# Mutational analysis of a nanobody against a ferritin-like protein

The target is a ferritin-like domain-containing protein from Bacteroidota.

Target sequence: METKTKKEPVPQKEGTNAKTENKKKDVAENKTDSKAAKDNKTSQPAKPKTKNDKTGEEFREFFIDELKDILWAEKALLKALPKMRKAATGKELAALIDAHLSETENQISTVEQVFELMGEKPKTKKCDAMDGLLSETESIISDTKKGSAIRDAGLILAAQKVEHYEIATYGTLAAFAEAMQETKITKLLRSILRDEKKSDKTLTVLALESVNEDASQE

Starting nanobody, numbered sequentially along the chain: QVQLQESGGGLVQPGGSLRLSCAASGFTSRLAIMSWVRQAPGEGREWVSGINLVLDEIDYADSVKGRFTIARDNVKNTLYLLMDSLKSDDTAVYYCAKGFAVYDMRNLGRFDSWGQGTQVTVSS

Structure prediction before any mutation:
Amino acid sequence: METKTKKEPVPQKEGTNAKTENKKKDVAENKTDSKAAKDNKTSQPAKPKTKNDKTGEEFREFFIDELKDILWAEKALLKALPKMRKAATGKELAALIDAHLSETENQISTVEQVFELMGEKPKTKKCDAMDGLLSETESIISDTKKGSAIRDAGLILAAQKVEHYEIATYGTLAAFAEAMQETKITKLLRSILRDEKKSDKTLTVLALESVNEDASQE
Amino acid sequence: QVQLQESGGGLVQPGGSLRLSCAASGFTSRLAIMSWVRQAPGEGREWVSGINLVLDEIDYADSVKGRFTIARDNVKNTLYLLMDSLKSDDTAVYYCAKGFAVYDMRNLGRFDSWGQGTQVTVSS
């Protein structure tokens, strides 16, 4: 029912946030509670008035939703890593992938511990970003020759995209946990972040010292 | 083929200092951990100190922290262990070891190259 009987001059939209599905979160967290909410003002509702019982609850639920997303992502990555290892040509890359598999197992346990510290049951929500990154990884394997350095260069590309997704996610989640004054959770998430940064740097050195040069000679 | 050769061991009095060197050849990659490991008479090997060449991370066993310093000269491809305030408990054969950078520098089972060792004896 378009009750907008009035026409707006030019609805620009802030035009960016309207596009993501699981990101409809640019939202109106303003709530109403002292009951005295005023409503009819222009689109900016009053903030909720309930004090300590509801403060931060929406942000907490948002944080938990993002944990579900990264838990799905880590579990999906764990399933993909053996295939990546099998596809790797160089022994050093295969060893890095093996180490990453072990780290991912630990990260799943750590995220599950974060759920427990929040008083929540671990649960997943499909992570479209990681699903897409892993799909690209499959394409690299199917589109490159077994035993080639070009395949290894592609696997490093895929692995670093995964690492950077994780770096962005865990860095942000650690900052959220800090804002919520969840000191133990912050430390756990920062330890994951540190491991991901180390893995990313190691992959860069492997690529620059040998794999890219070898691939360029094929 | 990787080769590690330690030198600089010897006899020293308690409270003294010594510098061990480990000359490395046959590898130039930064994809390595390098460690000093010691073995006292009648005992197993004990990790002493290490460096991860990718991450530039250095660590020490608690028993030597504050007294020992590990350093590396990348141009000479040489690992050093500067040992100060030596005690009789530091008497051991000291080994230089190398492994792949992804492995924990304390994990003695992951080193793929070892030197022959150099004897350090701390005695009055």
């Amino acid at each position: 029912m378009e009750t907008k009987t009035k026409k707006e001059p030019v609805p620009q939209k802030e035009g960016t946030n309207a596009k993501t599905e699981n990101k409809k979160k640019d939202v109106a967290e303003n709530k109403t509670d002292s009951k005295a909410a005023k409503d009819n003002k222009t689109s900016q509702p009053a903030k909720p008035k309930t004090k300590n019982d509801k403060t931060g609850e929406e942000f907490r639920e948002f944080f938990i939703d993002e944990l579900k997303d990264i838990l799905w992502a880590e579990k999906a990555l764990l399933k993909a890593l053996p295939k990546m290892r099998k596809a790797a040509t160089g022994k050093e890359l295969a060893a890095l992938i093996d180490a990453h598999l072990s780290e991912t197992e630990n990260q799943i346990s750590t995220v599950e511990q974060v759920f427990e510290l929040m008083g929540e049951k671990p649960k997943t929500k499909k992570c479209d970003a990681m699903d897409g990154l892993l799909s690209e990884t499959e394409s690299i394997i199917s589109d490159t020759k077994k035993g080639s350095a070009i395949r290894d260069a592609g696997l490093i590309l895929a692995a670093q995209k995964v690492e950077h997704y994780e770096i962005a996610t865990y860095g942000t989640l650690a900052a959220f946990a800090e804002a919520m004054q969840e000191t133990k959770i912050t430390k756990l998430l920062r330890s994951i972040l540190r491991d991901e940064k180390k893995s990313d740097k190691t992959l860069t050195v492997l690529a620059l010292e040998s794999v890219n040069e070898d691939a360029s000679q094929e | 083929q990787v080769q590690l050769q330690e030198s600089g061991g010897g006899l020293v009095q308690p409270g003294g200092s010594l510098r061990l060197s480990c000359a490395a050849s046959g590898f130039t990659s930064r994809l390595a951990i390098m460690s000093w490991v010691r073995q006292a008479p009648g005992e197993g090997r004990e990790w002493v100190s290490g460096i991860n060449l990718v991450l530039d991370e250095i660590d020490y066993a608690d028993s030597v922290k504050g007294r020992f310093t590990i350093a590396r000269d990348n141009v000479k491809n040489t690992l050093y262990l500067l040992m100060d305030s030596l005690k009789s408990d530091d008497t051991a054969v000291y080994y230089c070891a190398k492994g792949f950078a992804v492995y924990d520098m304390r994990n003695l089972g992951r080193f793929d190259s070892w030197g022959q060792g150099t004897q350090v004896t701390v005695s009055s």

All structures and effects on binding described here are computational predictions rather than measurements.

## The CDR3 and CDR2 contacts

The first mutant carries F100S in the binder's CDR3, where the phenylalanine rests against the helical target residues E92, A95 and L96. Applied to the starting design, F100S is predicted to favor binding. The serine forms a hydrogen bond to target E92 and the binder shifts, bringing its V102 against target E92 and A95 and its E57 against target K198. These gains may together outweigh the loss of the ring, and F100S is carried forward.

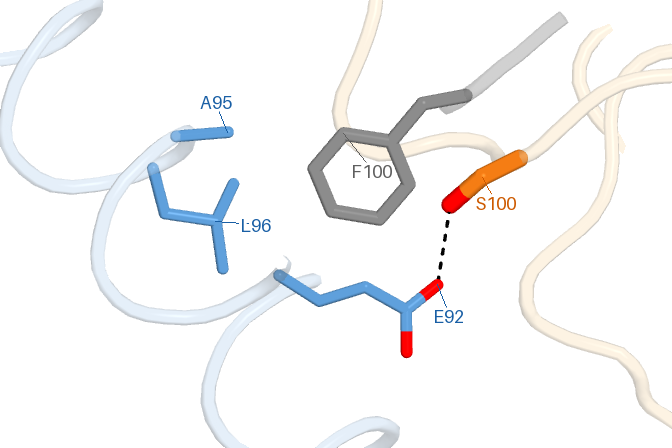
Binder mutation F100S, with the old side chain in gray, the new one in orange and target residues E92, A95 and L96 in blue. Only one of the repeated predictions is pictured each time, with dashes for its possible hydrogen bonds; the text follows the consensus of the predictions, so the two can differ.

In CDR2, L55G removes a leucine that lies against target K198 and K201. The computed verdict is that binding worsens greatly. No reliable bound structure emerges, perhaps because glycine loosens the loop and offers the lysines no side chain to rest on. The leucine stays.

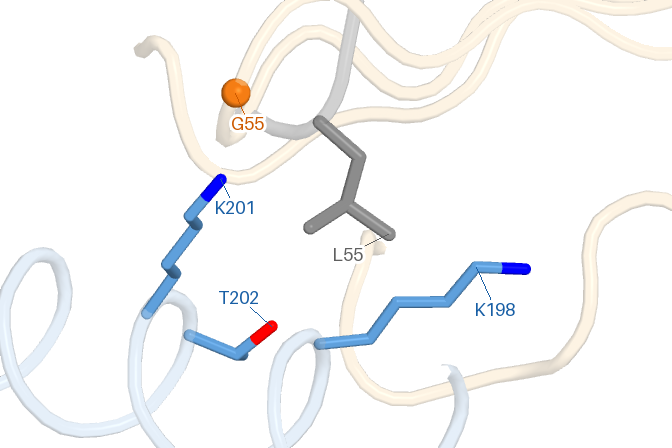
L55G beside target K198, K201 and T202.

V102A shortens the CDR3 valine that contacts target E92, A95 and L96. This mutant's predicted affinity decreases sharply, and it is set aside. Its placement on the target is uncertain, but with only a serine at binder position 100, the valine plausibly supplies much of the loop's nonpolar contact.

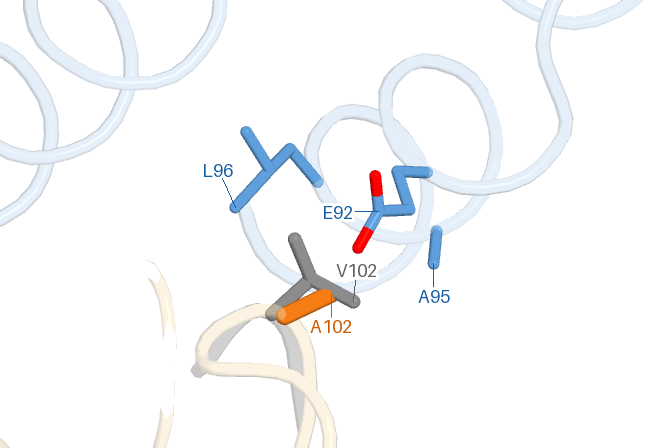
The V102A mutant laid onto the earlier pose, with target E92, A95 and L96.

The next mutant pairs V54W, at a CDR2 valine touching target K201, T202 and V205, with S100H, at the serine bonded to target E92. Given these mutations, it is expected to fall far short of the best design so far in binding. No dependable complex is obtained, and neither mutation is kept. Either larger side chain could crowd the interface, but their effects cannot be separated.

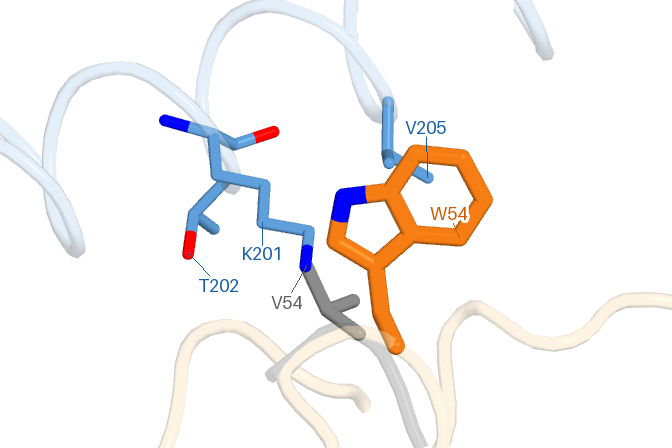
V54W superimposed on the earlier pose, with target K201, T202 and V205.

V102G removes the side chain that meets target E92, A95 and L96. Should it be made, recognition of the target is predicted to deteriorate severely. Like the alanine mutant, this one has no well-defined pose and is dropped, which supports the inference that a loop carrying S100 depends on the valine's packing.

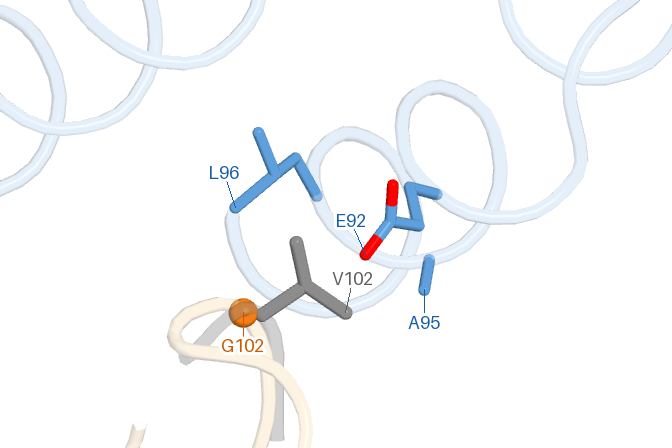
V102G overlaid on the earlier pose, with target E92, A95 and L96.

## CDR1 position 31 and the other loops

Four mutations are then combined: L31I, E57L, S100A and V102I. Beforehand, binder L31 contacts target V205 and L206, E57 forms a salt bridge with target K198, S100 bonds to target E92, and V102 meets target E92, A95 and L96. The result is modelled as a far looser binder than the best design so far and is discarded. Its contacts cannot be assigned. Removing both the salt bridge and the hydrogen bond may be costly, although the reshaped nonpolar side chains could also contribute.

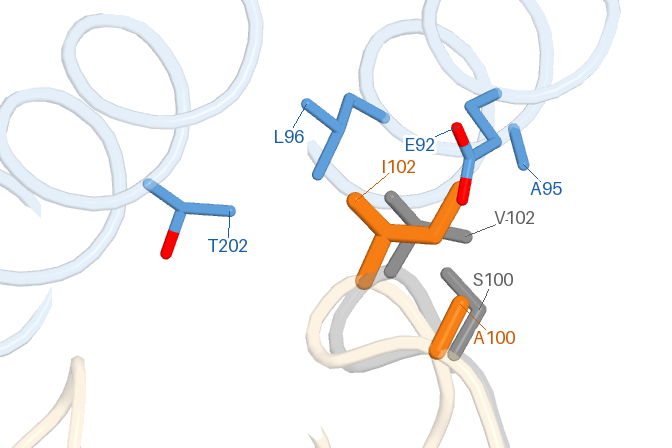
V102I and S100A laid onto the earlier pose, with target E92, A95, L96 and T202.

L31K replaces the leucine on target V205 and L206, while Y103F removes the hydroxyl from a CDR3 tyrosine on target A95. Applied to the best design so far, the pair strongly disfavors predicted binding and is not retained. No trustworthy pose is found. A charged lysine would suit the nonpolar patch poorly, but a role for the tyrosine's hydroxyl cannot be excluded.

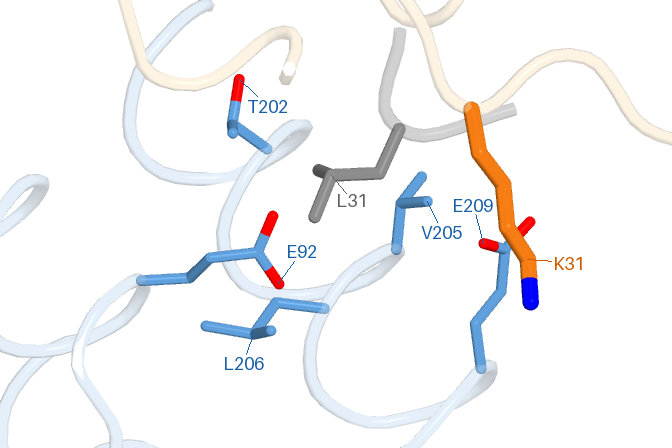
L31K superimposed on the earlier pose, with target E92, T202, V205, L206 and E209.

## Along the CDR3 loop

S100F restores phenylalanine in place of the serine bonded to target E92, and the accompanying G109D alters a binder position with no stable target contact. Binding is computed to worsen, so the F100S design stands. The ring again covers target E92, A95 and L96, but the binder shifts and its V102 loses target E92. This resembles a reversal of the first mutant, although binder D109, which also lacks a stable contact, could act indirectly.

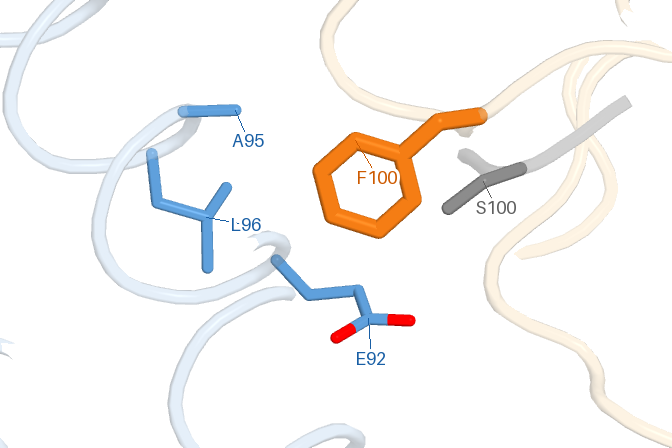
S100F beside target E92, A95 and L96.

S100F is next combined with A101V, V102A and F111I. Of the binder residues replaced, S100 bonds to target E92 and V102 touches target E92, A95 and L96, whereas A101 and F111 make no lasting contact. Predicted affinity increases, and this mutant becomes the best design so far.

In the shifted pose, binder F100 covers target E92, A95 and L96, A102 rests on target L96, V101 grazes target L96 and T202, and I111 has no stable contact. Binder Y103 loses target A95, and binder R30 approaches the similarly charged target K201. V102A, very damaging alone, is thus accommodated here, possibly because the ring and the new valine take over its nonpolar role. The gain belongs to the combination, since no mutant isolates its source.

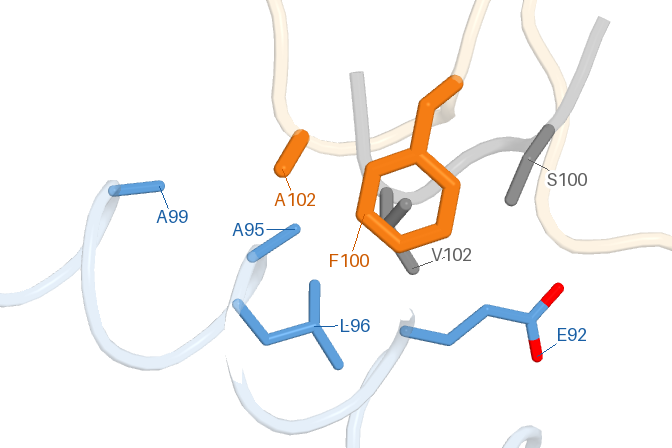
V102A and S100F with target E92, A95, L96 and A99.

## The charged residues facing CDR2 and CDR1

L55D puts an acid in place of the leucine against target K198 and K201, and M105P changes a CDR3 residue without a steady contact. With both, the mutant is expected to surpass the best design so far in binding, and both are carried forward. Binder D55 lies against target K198, and a shift adds contact between binder A102 and target A95. A negative charge plausibly suits the nearby lysines, though D55 shows no salt bridge. Alternatively, the proline, which has no steady contact either, may stiffen CDR3 in a useful shape.

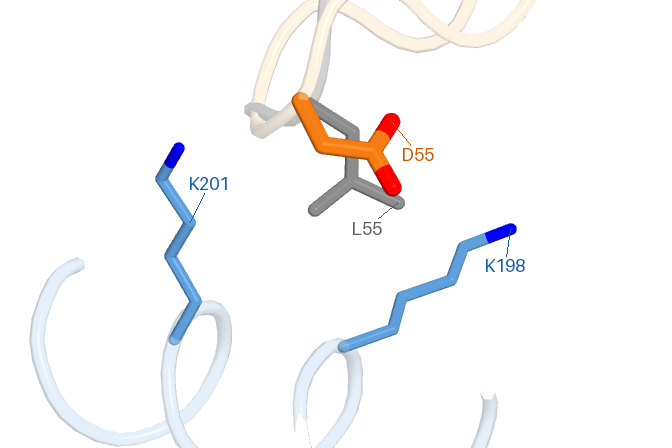
L55D beside target K198 and K201.

In CDR1, S29D replaces a serine that hydrogen-bonds to target E209. If it is made, modelled recognition deteriorates greatly, so the serine is kept. The pose shifts, and the aspartate sits close to target E209, probably exchanging a favorable bond for repulsion between two acids.

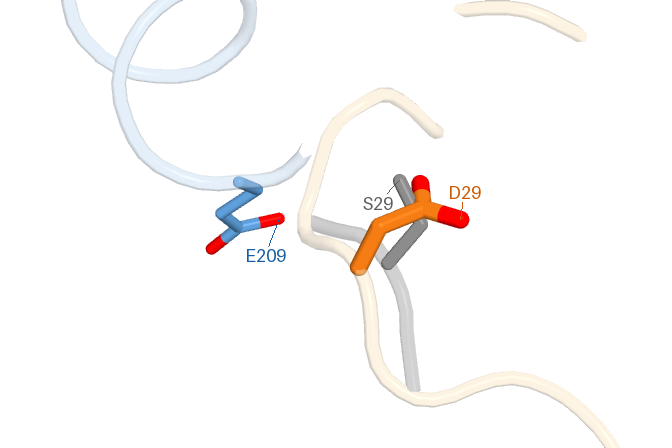
S29D beside target E209.

## The nonpolar contacts and their surroundings

Another mutant combines S29N, R30W, N52G and F100P. Binder S29 and the backbone of R30 bond to target E209, and R30 also lies on target V205 near K201. Binder N52 brushes target K198, and F100 covers target E92, A95 and L96. The outcome is a much looser predicted binder, which is not kept. No clear pose results. Proline removes the ring and constrains the backbone, but the other mutations may matter as much.

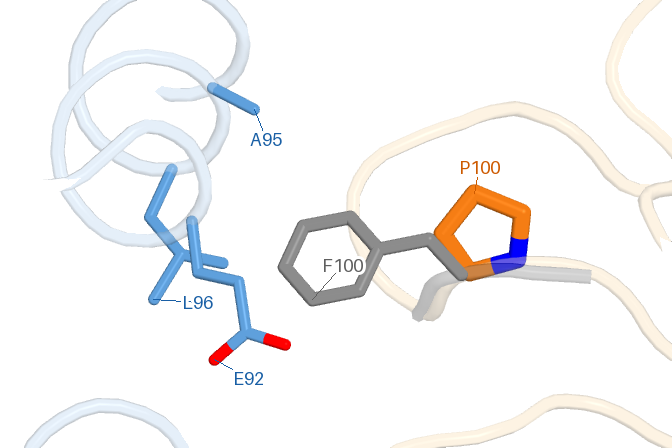
F100P overlaid on the earlier pose, with target E92, A95 and L96.

V54N changes the valine now resting on target K201, and V101L enlarges the one that skims target L96 and T202. Together they are predicted to disfavor binding heavily, and both valines remain. The bound arrangement is uncertain. Binder position 54 may need a compact nonpolar group, or position 101 may lack room for leucine.

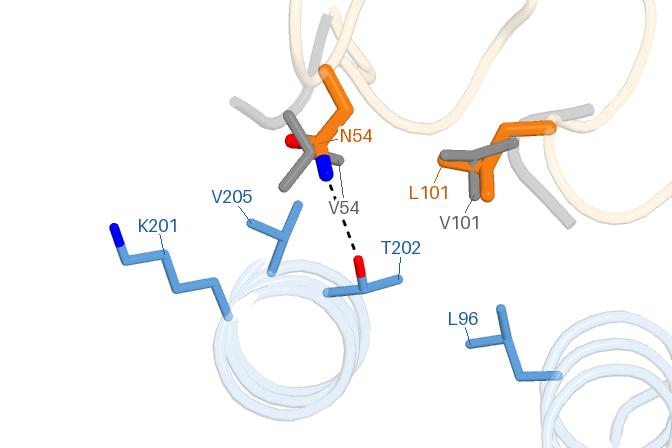
V54N and V101L with target L96, K201, T202 and V205.

T28M alters a CDR1 threonine in marginal contact with target E209, while F100K replaces the ring on target E92, A95 and L96. The computed verdict is much worse binding, and the pair is rejected. Binder M28 has no stable contact, K100 only grazes target E92, and a shift brings binder L31 onto that glutamate. Lost packing on target A95 and L96 is a likely cause, and the lysine forms no compensating salt bridge.

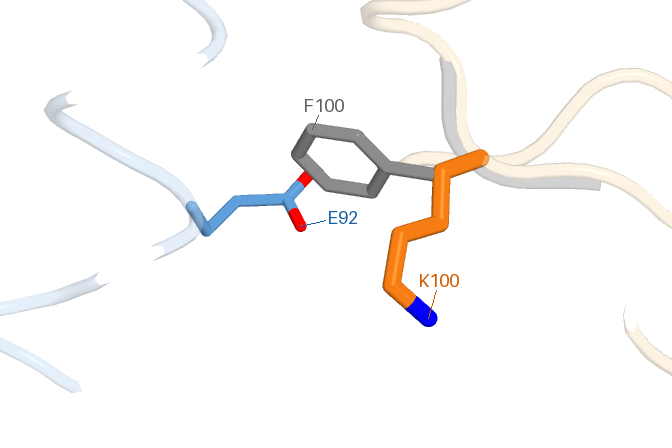
F100K with target E92, the old binder laid onto the new pose.

L108I changes a CDR3 leucine that has no persistent contact with the target. Predicted affinity is roughly maintained, and the best design so far is unchanged. Although the pose shifts, the isoleucine also makes no persistent contact, which probably explains why this conservative exchange matters little.

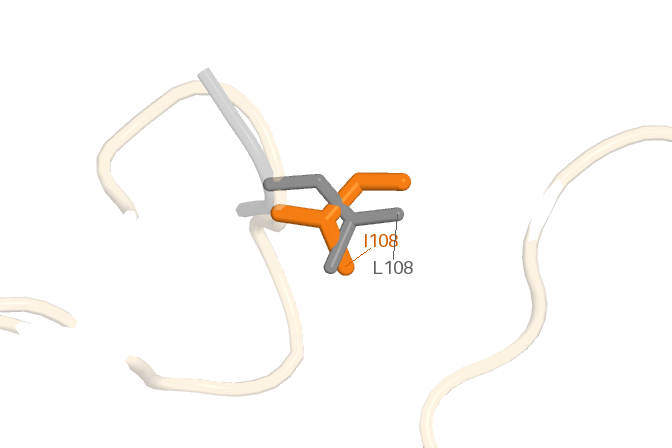
L108I, with no target residue near enough to be drawn.

R30A, F100E, V101I and A102Y are made together. Binder R30 lies on target V205, near K201, with its backbone bonded to target E209. In CDR3, F100 covers target E92, A95 and L96, V101 skims target L96 and T202, and A102 meets target A95 and L96. This mutant is expected to fall far short of the best design so far in binding, and it yields no credible pose. Glutamate may repel target E92 and tyrosine may overfill the alanine's space, but neither is tested alone.

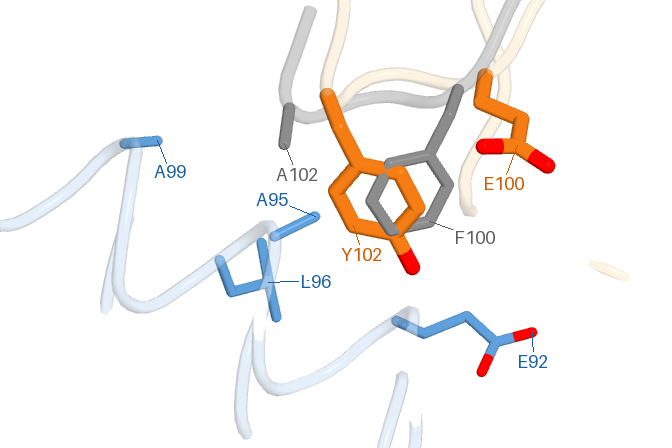
A102Y and F100E with target E92, A95, L96 and A99.

## The interface as a whole

The best design overall differs from the start by L55D, A101V, V102A, M105P and F111I, with position 100 back at phenylalanine. It is predicted to bind far better than the starting nanobody, and its interface is modelled with confidence.

Final sequence: QVQLQESGGGLVQPGGSLRLSCAASGFTSRLAIMSWVRQAPGEGREWVSGINLVDDEIDYADSVKGRFTIARDNVKNTLYLLMDSLKSDDTAVYYCAKGFVAYDPRNLGRIDSWGQGTQVTVSS

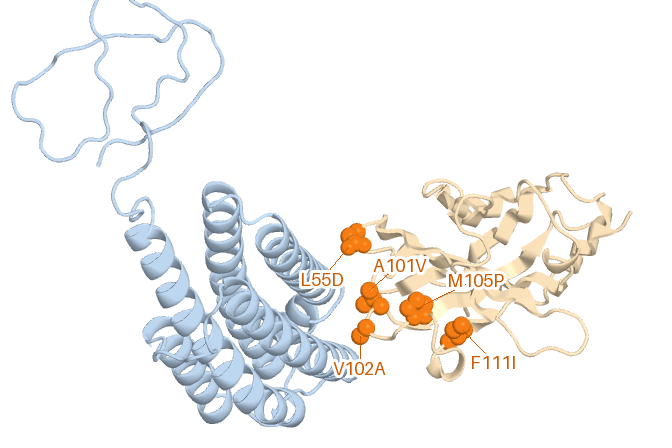
The final complex, with the target in pale blue, the binder in pale orange and the side chains that differ from the start as orange spheres.

The predictions favor a binder that engages two helical stretches of the target. On target E92, A95 and L96, they favor nonpolar coverage from CDR3: aromatic F100, small A102 with V101 beside it, and Y103, which rests on target A95 in the final complex. Binder positions 100 and 102 appear coupled to their neighbors, since serine at 100 serves with valine at 102, but not when that valine alone is shortened.

Along target K198 to E209, the favored binder offers a hydrogen-bonding S29 and the R30 backbone to E209, the R30 side chain to V205, and nonpolar L31 to V205 and L206. Its compact V54 meets target K201, while acidic D55 and E57 meet target K198, the latter through a salt bridge.

The clearest things to avoid in the binder are an acid at 29 and glycine at 55 or 102. Charge or proline at 100, lysine at 31, and large aromatic rings at 54 or 102 also appear unfavorable, although that evidence comes only from combined mutations.